At the heart of this site is a histidine on a helix. A glutamate sits one turn further along, and an aspartate lies close by on a strand. Around these polar groups are greasy patches of leucine, isoleucine and phenylalanine, so a binder has to satisfy charge and bury oil at once. The protein is an archaeal protein adenylyltransferase, and the binder is a 94-residue minibinder. Everything here, structures and binding effects alike, is computed; nothing has been measured.

Target sequence: MDEKLQLSEEIKNKIISILVRHGIKKILVFGSYARNEATPHSDLDLIVEFPEGSTLLDHIGIEFELSEILNMKIDLLSQNGISPYIKDKIMKEAIVIYG

Starting binder: MTERKQAIQLIEFLKRRKKRYKKYGLNTSPFKSLIRRLTKFAEAGAEDFLESVAGVTVDGDDEELIKNLANIALNIYRRTHGFRRFRRRRRRAR

Structure prediction before any mutation:
Amino acid sequence: MDEKLQLSEEIKNKIISILVRHGIKKILVFGSYARNEATPHSDLDLIVEFPEGSTLLDHIGIEFELSEILNMKIDLLSQNGISPYIKDKIMKEAIVIYG
Amino acid sequence: MTERKQAIQLIEFLKRRKKRYKKYGLNTSPFKSLIRRLTKFAEAGAEDFLESVAGVTVDGDDEELIKNLANIALNIYRRTHGFRRFRRRRRRAR
């Protein structure tokens, strides 16, 4: 009776559509969704490479756009911004969903 | 596009990053300090801060980003509190 959420193809396609519109060419999922441990209260953890010159306000705006359209808590990380102390751990579990 | 809405979104963004740093055992003190200061800016008007960070990019390391944001916030705080310290100097409050 343990229900674990998986990322549906519909949700994946919406994520891809939104992020590609913002110039993003590669999208990874990590965290509980990547480990098949997600619950209804889990954040959806995403990693992208933002186009060069993307601003902090662009990043935040995209994260909130995703959250509103998907009706989910989104944690959108810039691959370049990930602390080197945890990058290997995060990237080891990450799954490419686009690119 | 209200400055208050953008400030709230930035604060929520920082809280999510702080939560991740805590999960991985990283130092959260820079996030705590920055969030506290931004909350006060949002109450008093965040225009100066948002304008100062409008060109900040995410090309680099998040730790450098947070350091830069913290410095910007401190400089704005010092500017707005300089007149208060001038009057307090006569009483030697600190």
């Amino acid at each position: 009776m343990d229900e674990k959420l998986q990322l549906s193809e519909e949700i994946k396609n919406k994520i891809i559509s939104i992020l590609v519109r913002h110039g993003i060419k590669k999208i990874l999922v990590f965290g509980s969704y990547a480990r098949n441990e997600a619950t209804p209260h889990s954040d959806l953890d995403l990693i992208v490479e933002f186009p060069e010159g993307s601003t902090l306000l662009d990043h935040i705006g995209i994260e909130f756009e995703l959250s509103e359209i998907l009706n989910m808590k989104i944690d959108l990380l810039s691959q370049n911004g990930i602390s080197p102390y945890i990058k290997d751990k995060i990237m080891k579990e990450a799954i490419v969903i686009y690119g | 596009m209200t400055e208050r809405k953008q400030a709230i979104q930035l604060i929520e963004f920082l809280k999510r990053r702080k939560k991740r740093y805590k999960k991985y055992g990283l130092n959260t003190s820079p996030f705590k300090s920055l969030i506290r200061r931004l909350t006060k800016f949002a109450e008093a008007g965040a225009e100066d801060f948002l304008e100062s960070v409008a060109g900040v990019t995410v090309d680099g390391d998040d730790e450098e980003l947070i350091k830069n944001l913290a410095n910007i916030a401190l400089n704005i705080y010092r500017r707005t509190h300089g007149f208060r310290r001038f009057r307090r100097r006569r009483r030697r409050a600190r």

The histidine is H59, the glutamate E63 and the aspartate D75. The binder's first helix crosses all three, with R17 reaching each of them. Two binder loops and the start of its fourth helix cover the rest, including the target loop from N80 to I86. Each step below changes the parent, meaning the best design so far.

The first step is D61T. D61 sits in the loop before the binder's fourth helix, lightly touching the target's N80 and G81. So here's the deal with the D61T variant: it is predicted to bind the target better, and it becomes the parent. T61 still makes only light contact, now reaching P84 too, while the binder's own E63 packs against S83. Losing a charge beside a neutral stretch of target may help, though the contacts change little.

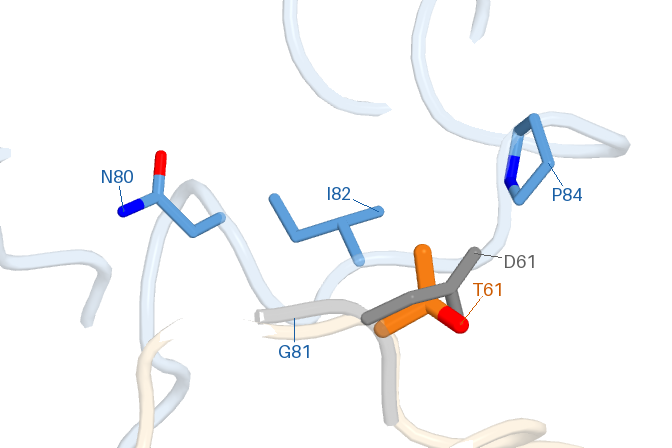
Close-up of D61T with target residues N80, G81, I82 and P84; the old side chain is gray, the new one orange and the target blue. Dashes in these pictures mark polar contacts in a single prediction; the discussion ignores those that don't recur across predictions.

The next step joins Q9R + S33R + V58L. Q9, on the first helix, packs on the target's F64; S33 has no steady contact; V58, in a loop, packs on F50, S54 and H59 and pairs backbone to backbone with S54. If the binder is given all three, it will likely bind the target no differently, so the parent stays. R9 keeps F64, R33 finds nothing, and L58 adds T55 and L56. The larger leucine probably explains that wider reach, but it brings no net gain in this company.

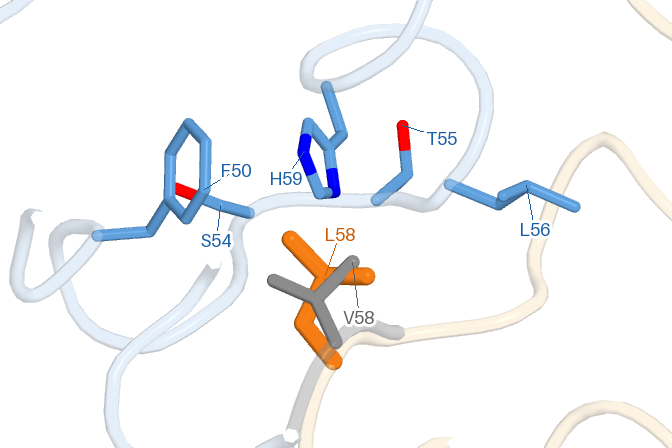
Close-up of V58L with target residues F50, S54, T55, L56 and H59.

A54E changes a small residue on the binder's third helix, which only grazes T55 and L57. With A54E in place, the target is expected to be engaged as well as by the parent, which is kept. E54 grazes the same two residues. Elsewhere the binder's R20 picks up F30 and a salt bridge with D45, and R17 packs on L77. A charge next to a leucine has little to pair with, which may be why the replacement itself adds nothing.

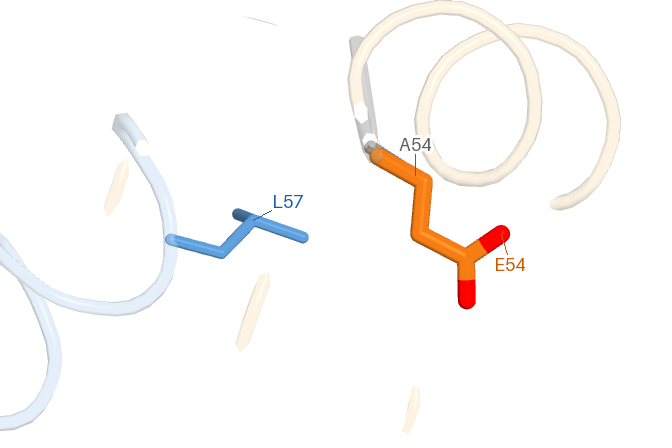
Close-up of A54E with target residue L57.

D59E lengthens an acid in the binder loop that lightly touches N80. Record for D59E. Predicted outcome: no change in affinity, and the parent stands. E59 brushes E52 and G53 as well as N80, and R17 and R20 make the same new contacts as in the previous step. The charge is unchanged, and the extra length gains only light touches, one of them to another acid.

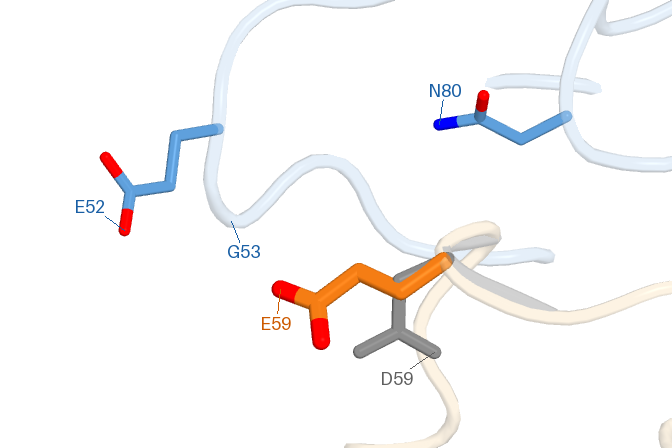
Close-up of D59E with target residues E52, G53 and N80.

Y24I is a replacement near the end of the first helix, where Y24 packs across I86, K89 and I90. So here's the deal with the Y24I variant: it is predicted to bind the target worse, and the parent is retained. I24 holds only I86, and the neighboring L26 loses its own packing there. R20 again gains F30 and D45 but gives up L77. The likely reason is that isoleucine lacks the broad aromatic face that covered this patch.

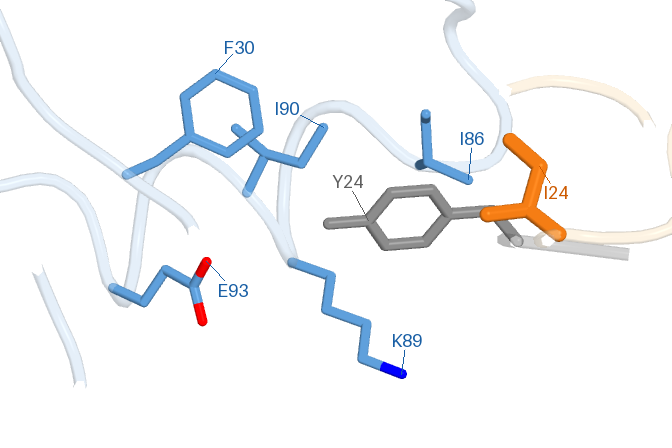
Close-up of Y24I with target residues F30, I86, K89, I90 and E93.

R17K swaps one positive residue for another at the center. R17 hydrogen-bonds to H59 and to the backbone of L76, and forms salt bridges with the target's E63 and D75. If the binder is given R17K, it will likely bind the target no differently; the parent remains. Yet K17 shows no steady contact at all. The contacts don't explain that tolerance, though keeping a positive charge near two acids may be part of it.

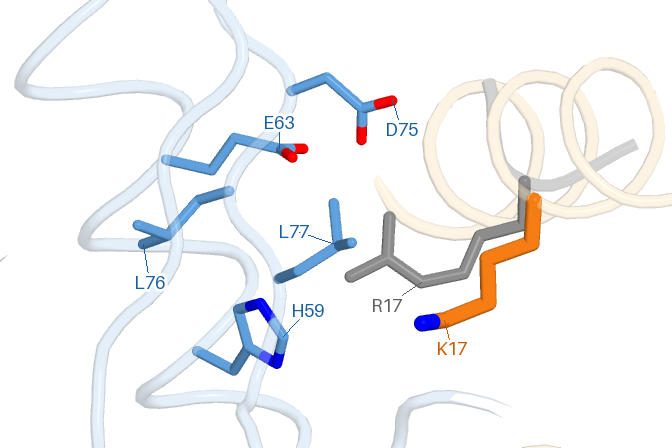
Close-up of R17K with target residues H59, E63, D75, L76 and L77.

F13L trims an aromatic on the first helix that packs on L56, H59, I60 and the target's E63. With F13L in place, the target is predicted to be engaged as well as by the parent, which carries on. L13 holds only H59, and Y24 loses I90. Meanwhile Q9 packs on I60, L10 packs on L56, and R16 forms a salt bridge with D75. These neighbors may make up for the smaller side chain.

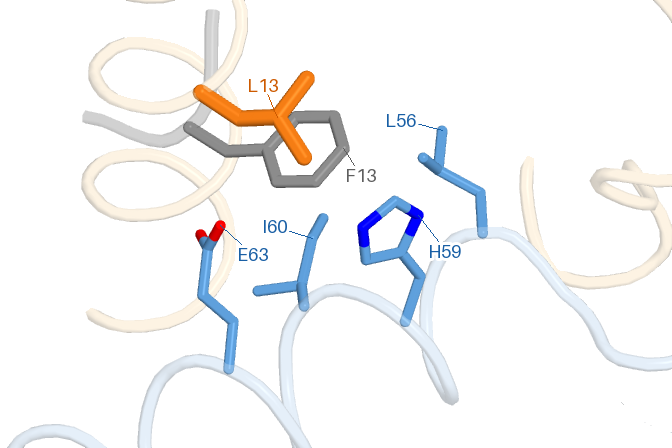
Close-up of F13L with target residues L56, H59, I60 and E63.

Now R16H + Y21Q + G60I. R16 forms a salt bridge with the target's E63 and hydrogen-bonds to the backbone of I74; Y21 grazes S83; G60, in a loop, grazes N80 and G81. Record for R16H + Y21Q + G60I. Predicted outcome: loss of affinity, so the parent stays. H16 hydrogen-bonds to E63 and packs on F64 but lets go of I74. Q21 touches nothing steadily, I60 only brushes G81, and D62 no longer packs there. Histidine's shorter, weaker base may be a poor stand-in for arginine, but the three changes can't be separated.

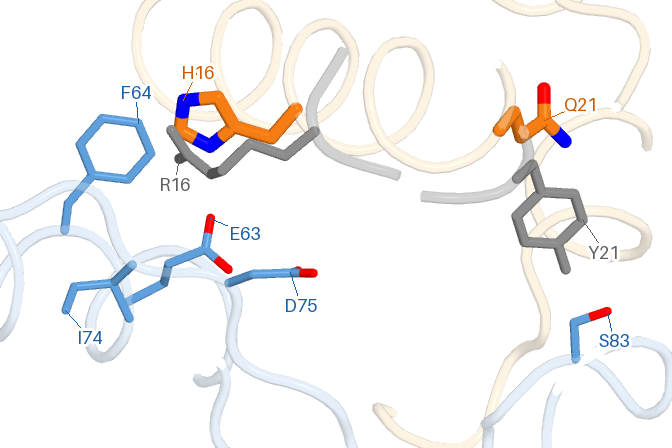
Close-up of R16H and Y21Q with target residues E63, F64, I74, D75 and S83.

R20D + T57I + E63Y touches three regions. R20 forms a salt bridge with D75 and packs on L77, T57 grazes the G53 to L56 loop, and the binder's E63 hydrogen-bonds to S83 and packs on it. So here's the deal with the R20D + T57I + E63Y variant: it is predicted to bind the target worse, and the parent holds. D20 now faces D75 with the same charge, I57 packs on G53, and Y63 finds no steady partner. Y21 takes over at S83, but R17 loses H59. The clash of like charges is a plausible contributor, not an isolated cause.

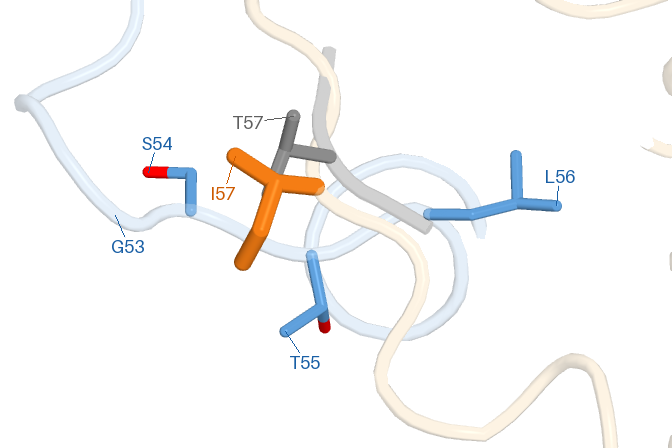
Close-up of T57I with target residues G53, S54, T55 and L56.

Q6K + R17E + E63L comes next. Q6 lightly touches L57, while R17 and the binder's E63 make the polar contacts already described. If the binder is given all three, it will likely bind the target worse, and the parent is kept. E17 sits close to D75, acid against acid, and K6 and L63 hold nothing steadily. R16 does gain a salt bridge with D75, but F13 loses L56 and Y24 loses I90. Reversing the charge at 17 probably hurts, though it shares the step with two other changes.

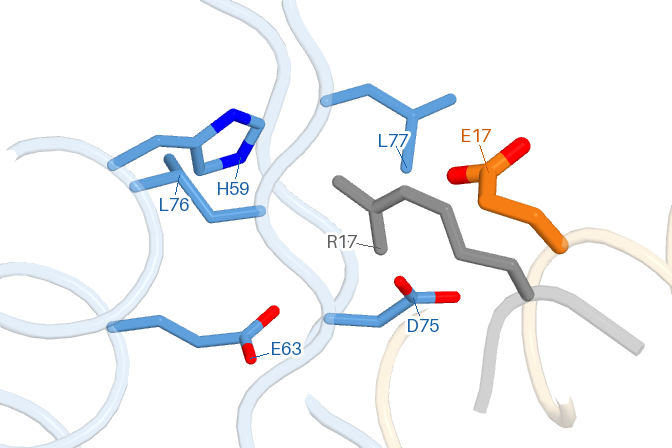
Close-up of R17E with target residues H59, E63, D75, L76 and L77.

R16H + T61H + E63S revisits position 16, along with the loop threonine near N80, G81 and P84 and the acid that holds S83. With these in place, the target is predicted to be engaged far worse than by the parent, which stays. H16 keeps a hydrogen bond to the target's E63, and H61 gains one to the backbone of N80. But S63 holds nothing, and R17 lets go of D75 and the backbone of L76. Serine is probably too short to replace the glutamate's reach, though no single change can be blamed.

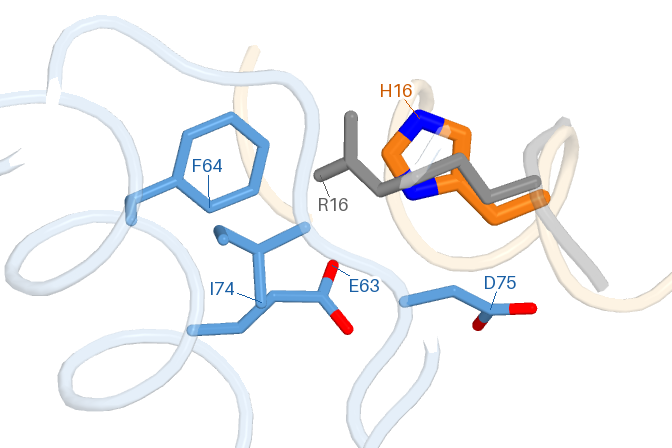
Close-up of R16H with target residues E63, F64, I74 and D75.

L50I + V58L + D62E makes three conservative changes. L50, on the third helix, grazes L57; V58 packs on F50, S54 and H59; D62, at the start of the fourth helix, pairs backbone to backbone with G81 and packs on it. Record for L50I + V58L + D62E. Predicted outcome: gain of affinity, and this becomes the new parent. I50 still only grazes L57, L58 adds T55 while keeping the S54 pairing, and E62 keeps both G81 contacts. R20 also packs on D75. Leucine's extra bulk may help fill the pocket, but the gain belongs to the trio.

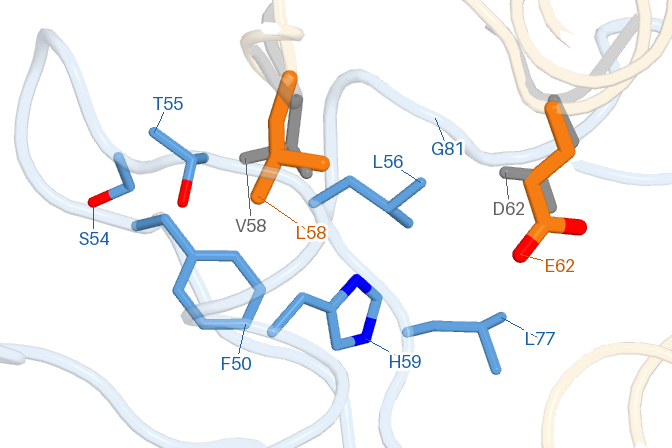
Close-up of V58L and D62E with target residues F50, S54, T55, L56, H59, L77 and G81.

R16M + R20P + L58F starts from that parent. R16 packs on K73 and D75 and hydrogen-bonds to the backbone of I74; R20 has a salt bridge with D75 and packs on F30, D75 and L77; L58 fills the loop pocket. So here's the deal with the R16M + R20P + L58F variant: it is predicted to bind the target far worse, and the parent remains. M16 keeps only D75, P20 merely brushes I86, and F58 shifts to L56, H59 and S78, losing the S54 pairing. R17 also drops H59 and E63. Removing two positive charges beside D75 is a likely part of the damage.

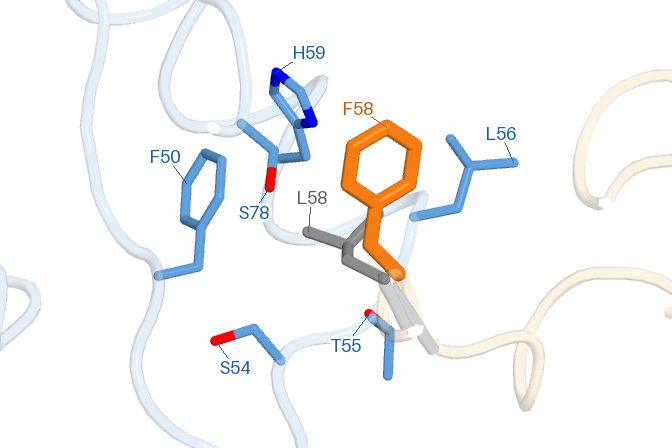
Close-up of L58F with target residues F50, S54, T55, L56, H59 and S78.

Q9R is now tried alone, at the position that packs on F64. If the binder is given Q9R, it will likely bind the target no differently, so the parent is unchanged. R9 keeps F64 and adds a salt bridge with the target's E68. The contacts alone would suggest a gain, and they don't show why none is predicted.

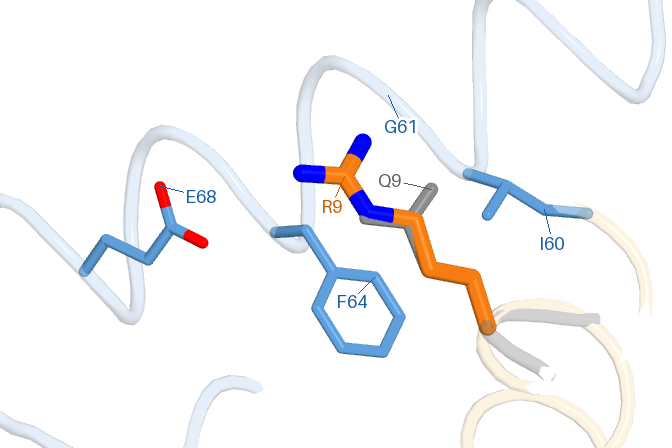
Close-up of Q9R with target residues I60, G61, F64 and E68.

F13Y adds a hydroxyl to the ring that packs on L56, H59, I60 and E63. With F13Y in place, the target is expected to be engaged as well as by the parent, which stays. Y13 keeps the first three contacts and hydrogen-bonds to H59, but no longer packs on E63. The trade looks roughly even.

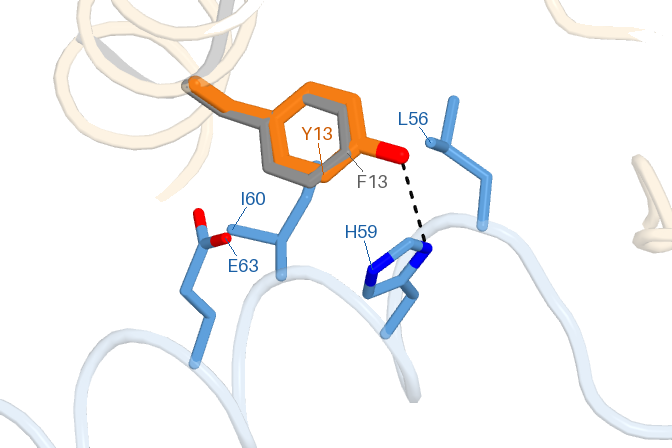
Close-up of F13Y with target residues L56, H59, I60 and E63.

R17Y + K23N + I50Y removes the central arginine, a lysine sitting close to the like-charged R35, and the isoleucine that grazes L57. Record for R17Y + K23N + I50Y. Predicted outcome: large loss of affinity, with the parent retained. Y17 only skims H59 and L76, while N23 and Y50 hold nothing steadily. K5 gains F64 and R20 gains I86. Tyrosine has no positive charge to offer E63 and D75, which probably matters, even if the step doesn't isolate it.

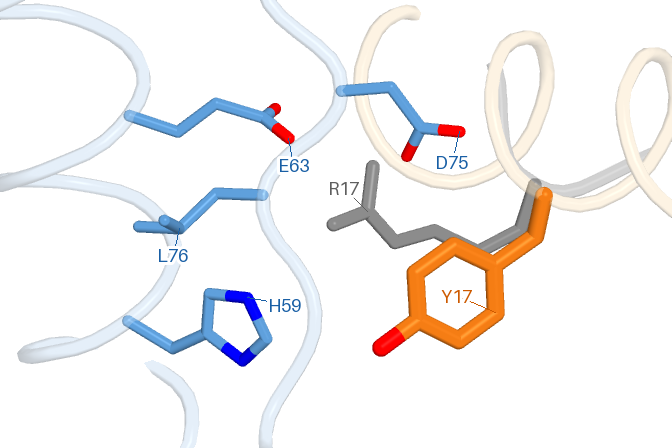
Close-up of R17Y with target residues H59, E63, D75 and L76.

L10S + R17Y + K19N also sits on the first helix. L10 packs on I60, R17 holds its polar network, and K19 forms a salt bridge with D43. So here's the deal with the L10S + R17Y + K19N variant: it is predicted to bind the target far worse, and the parent stands. S10 just grazes I60, Y17 skims H59, L76 and L77, and N19 touches nothing steadily. Y24 loses I90 as well. Greasy cover and positive charge go together here, so their shares can't be told apart.

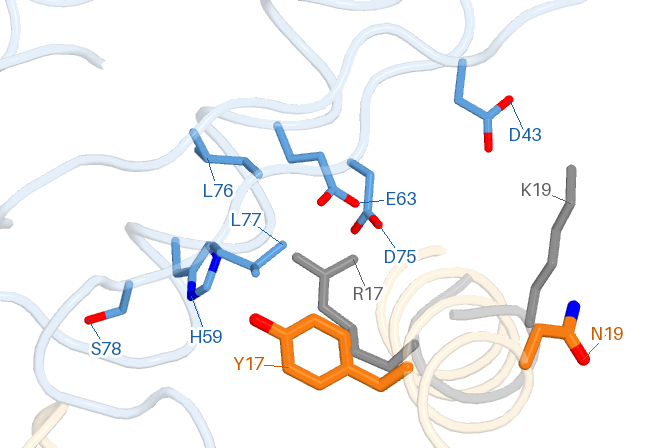
Close-up of R17Y and K19N with target residues D43, H59, E63, D75, L76, L77 and S78.

That closes the series. The best design is the parent set by L50I + V58L + D62E, which also carries D61T, and it is predicted to bind far better than the starting binder.

Final binder: MTERKQAIQLIEFLKRRKKRYKKYGLNTSPFKSLIRRLTKFAEAGAEDFIESVAGVTLDGTEEELIKNLANIALNIYRRTHGFRRFRRRRRRAR

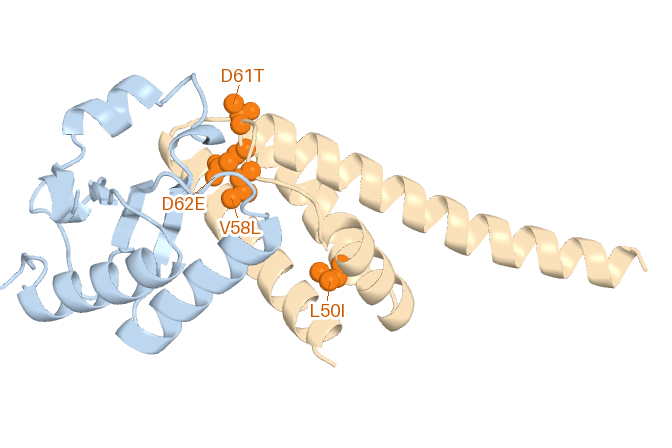
The whole final complex, with the target pale blue, the binder pale orange and the side chains that differ from the start as orange spheres.

What does this target want from a binder? The predictions favor a first helix with positive charge facing the target's E63 and D75. At 17, lysine does as well as arginine, while glutamate and tyrosine appear only in losing combinations. Arginines at 16 and 20 look worth keeping, since every combination that replaces them does worse, though none tests them alone.

Greasy cover matters between the charges. Position 24 wants a broad aromatic, the one clear lesson here from a single replacement. Position 13 is more forgiving, accepting phenylalanine, leucine or tyrosine. Leucine at 10 covers I60, and its only replacement, serine, comes in a losing trio.

In the loops, leucine at 58 suits the pocket around F50, S54 and H59, being neutral in one trio and part of a gain in another; phenylalanine there appears only in a heavy loss. Threonine at 61 is favored over aspartate near N80 and G81. A glutamate at 63 that can reach S83 seems worth keeping, as all three trios that replace it do worse. Above all, avoid placing acids against D75, and don't count on an added contact, even a salt bridge, to improve predicted binding.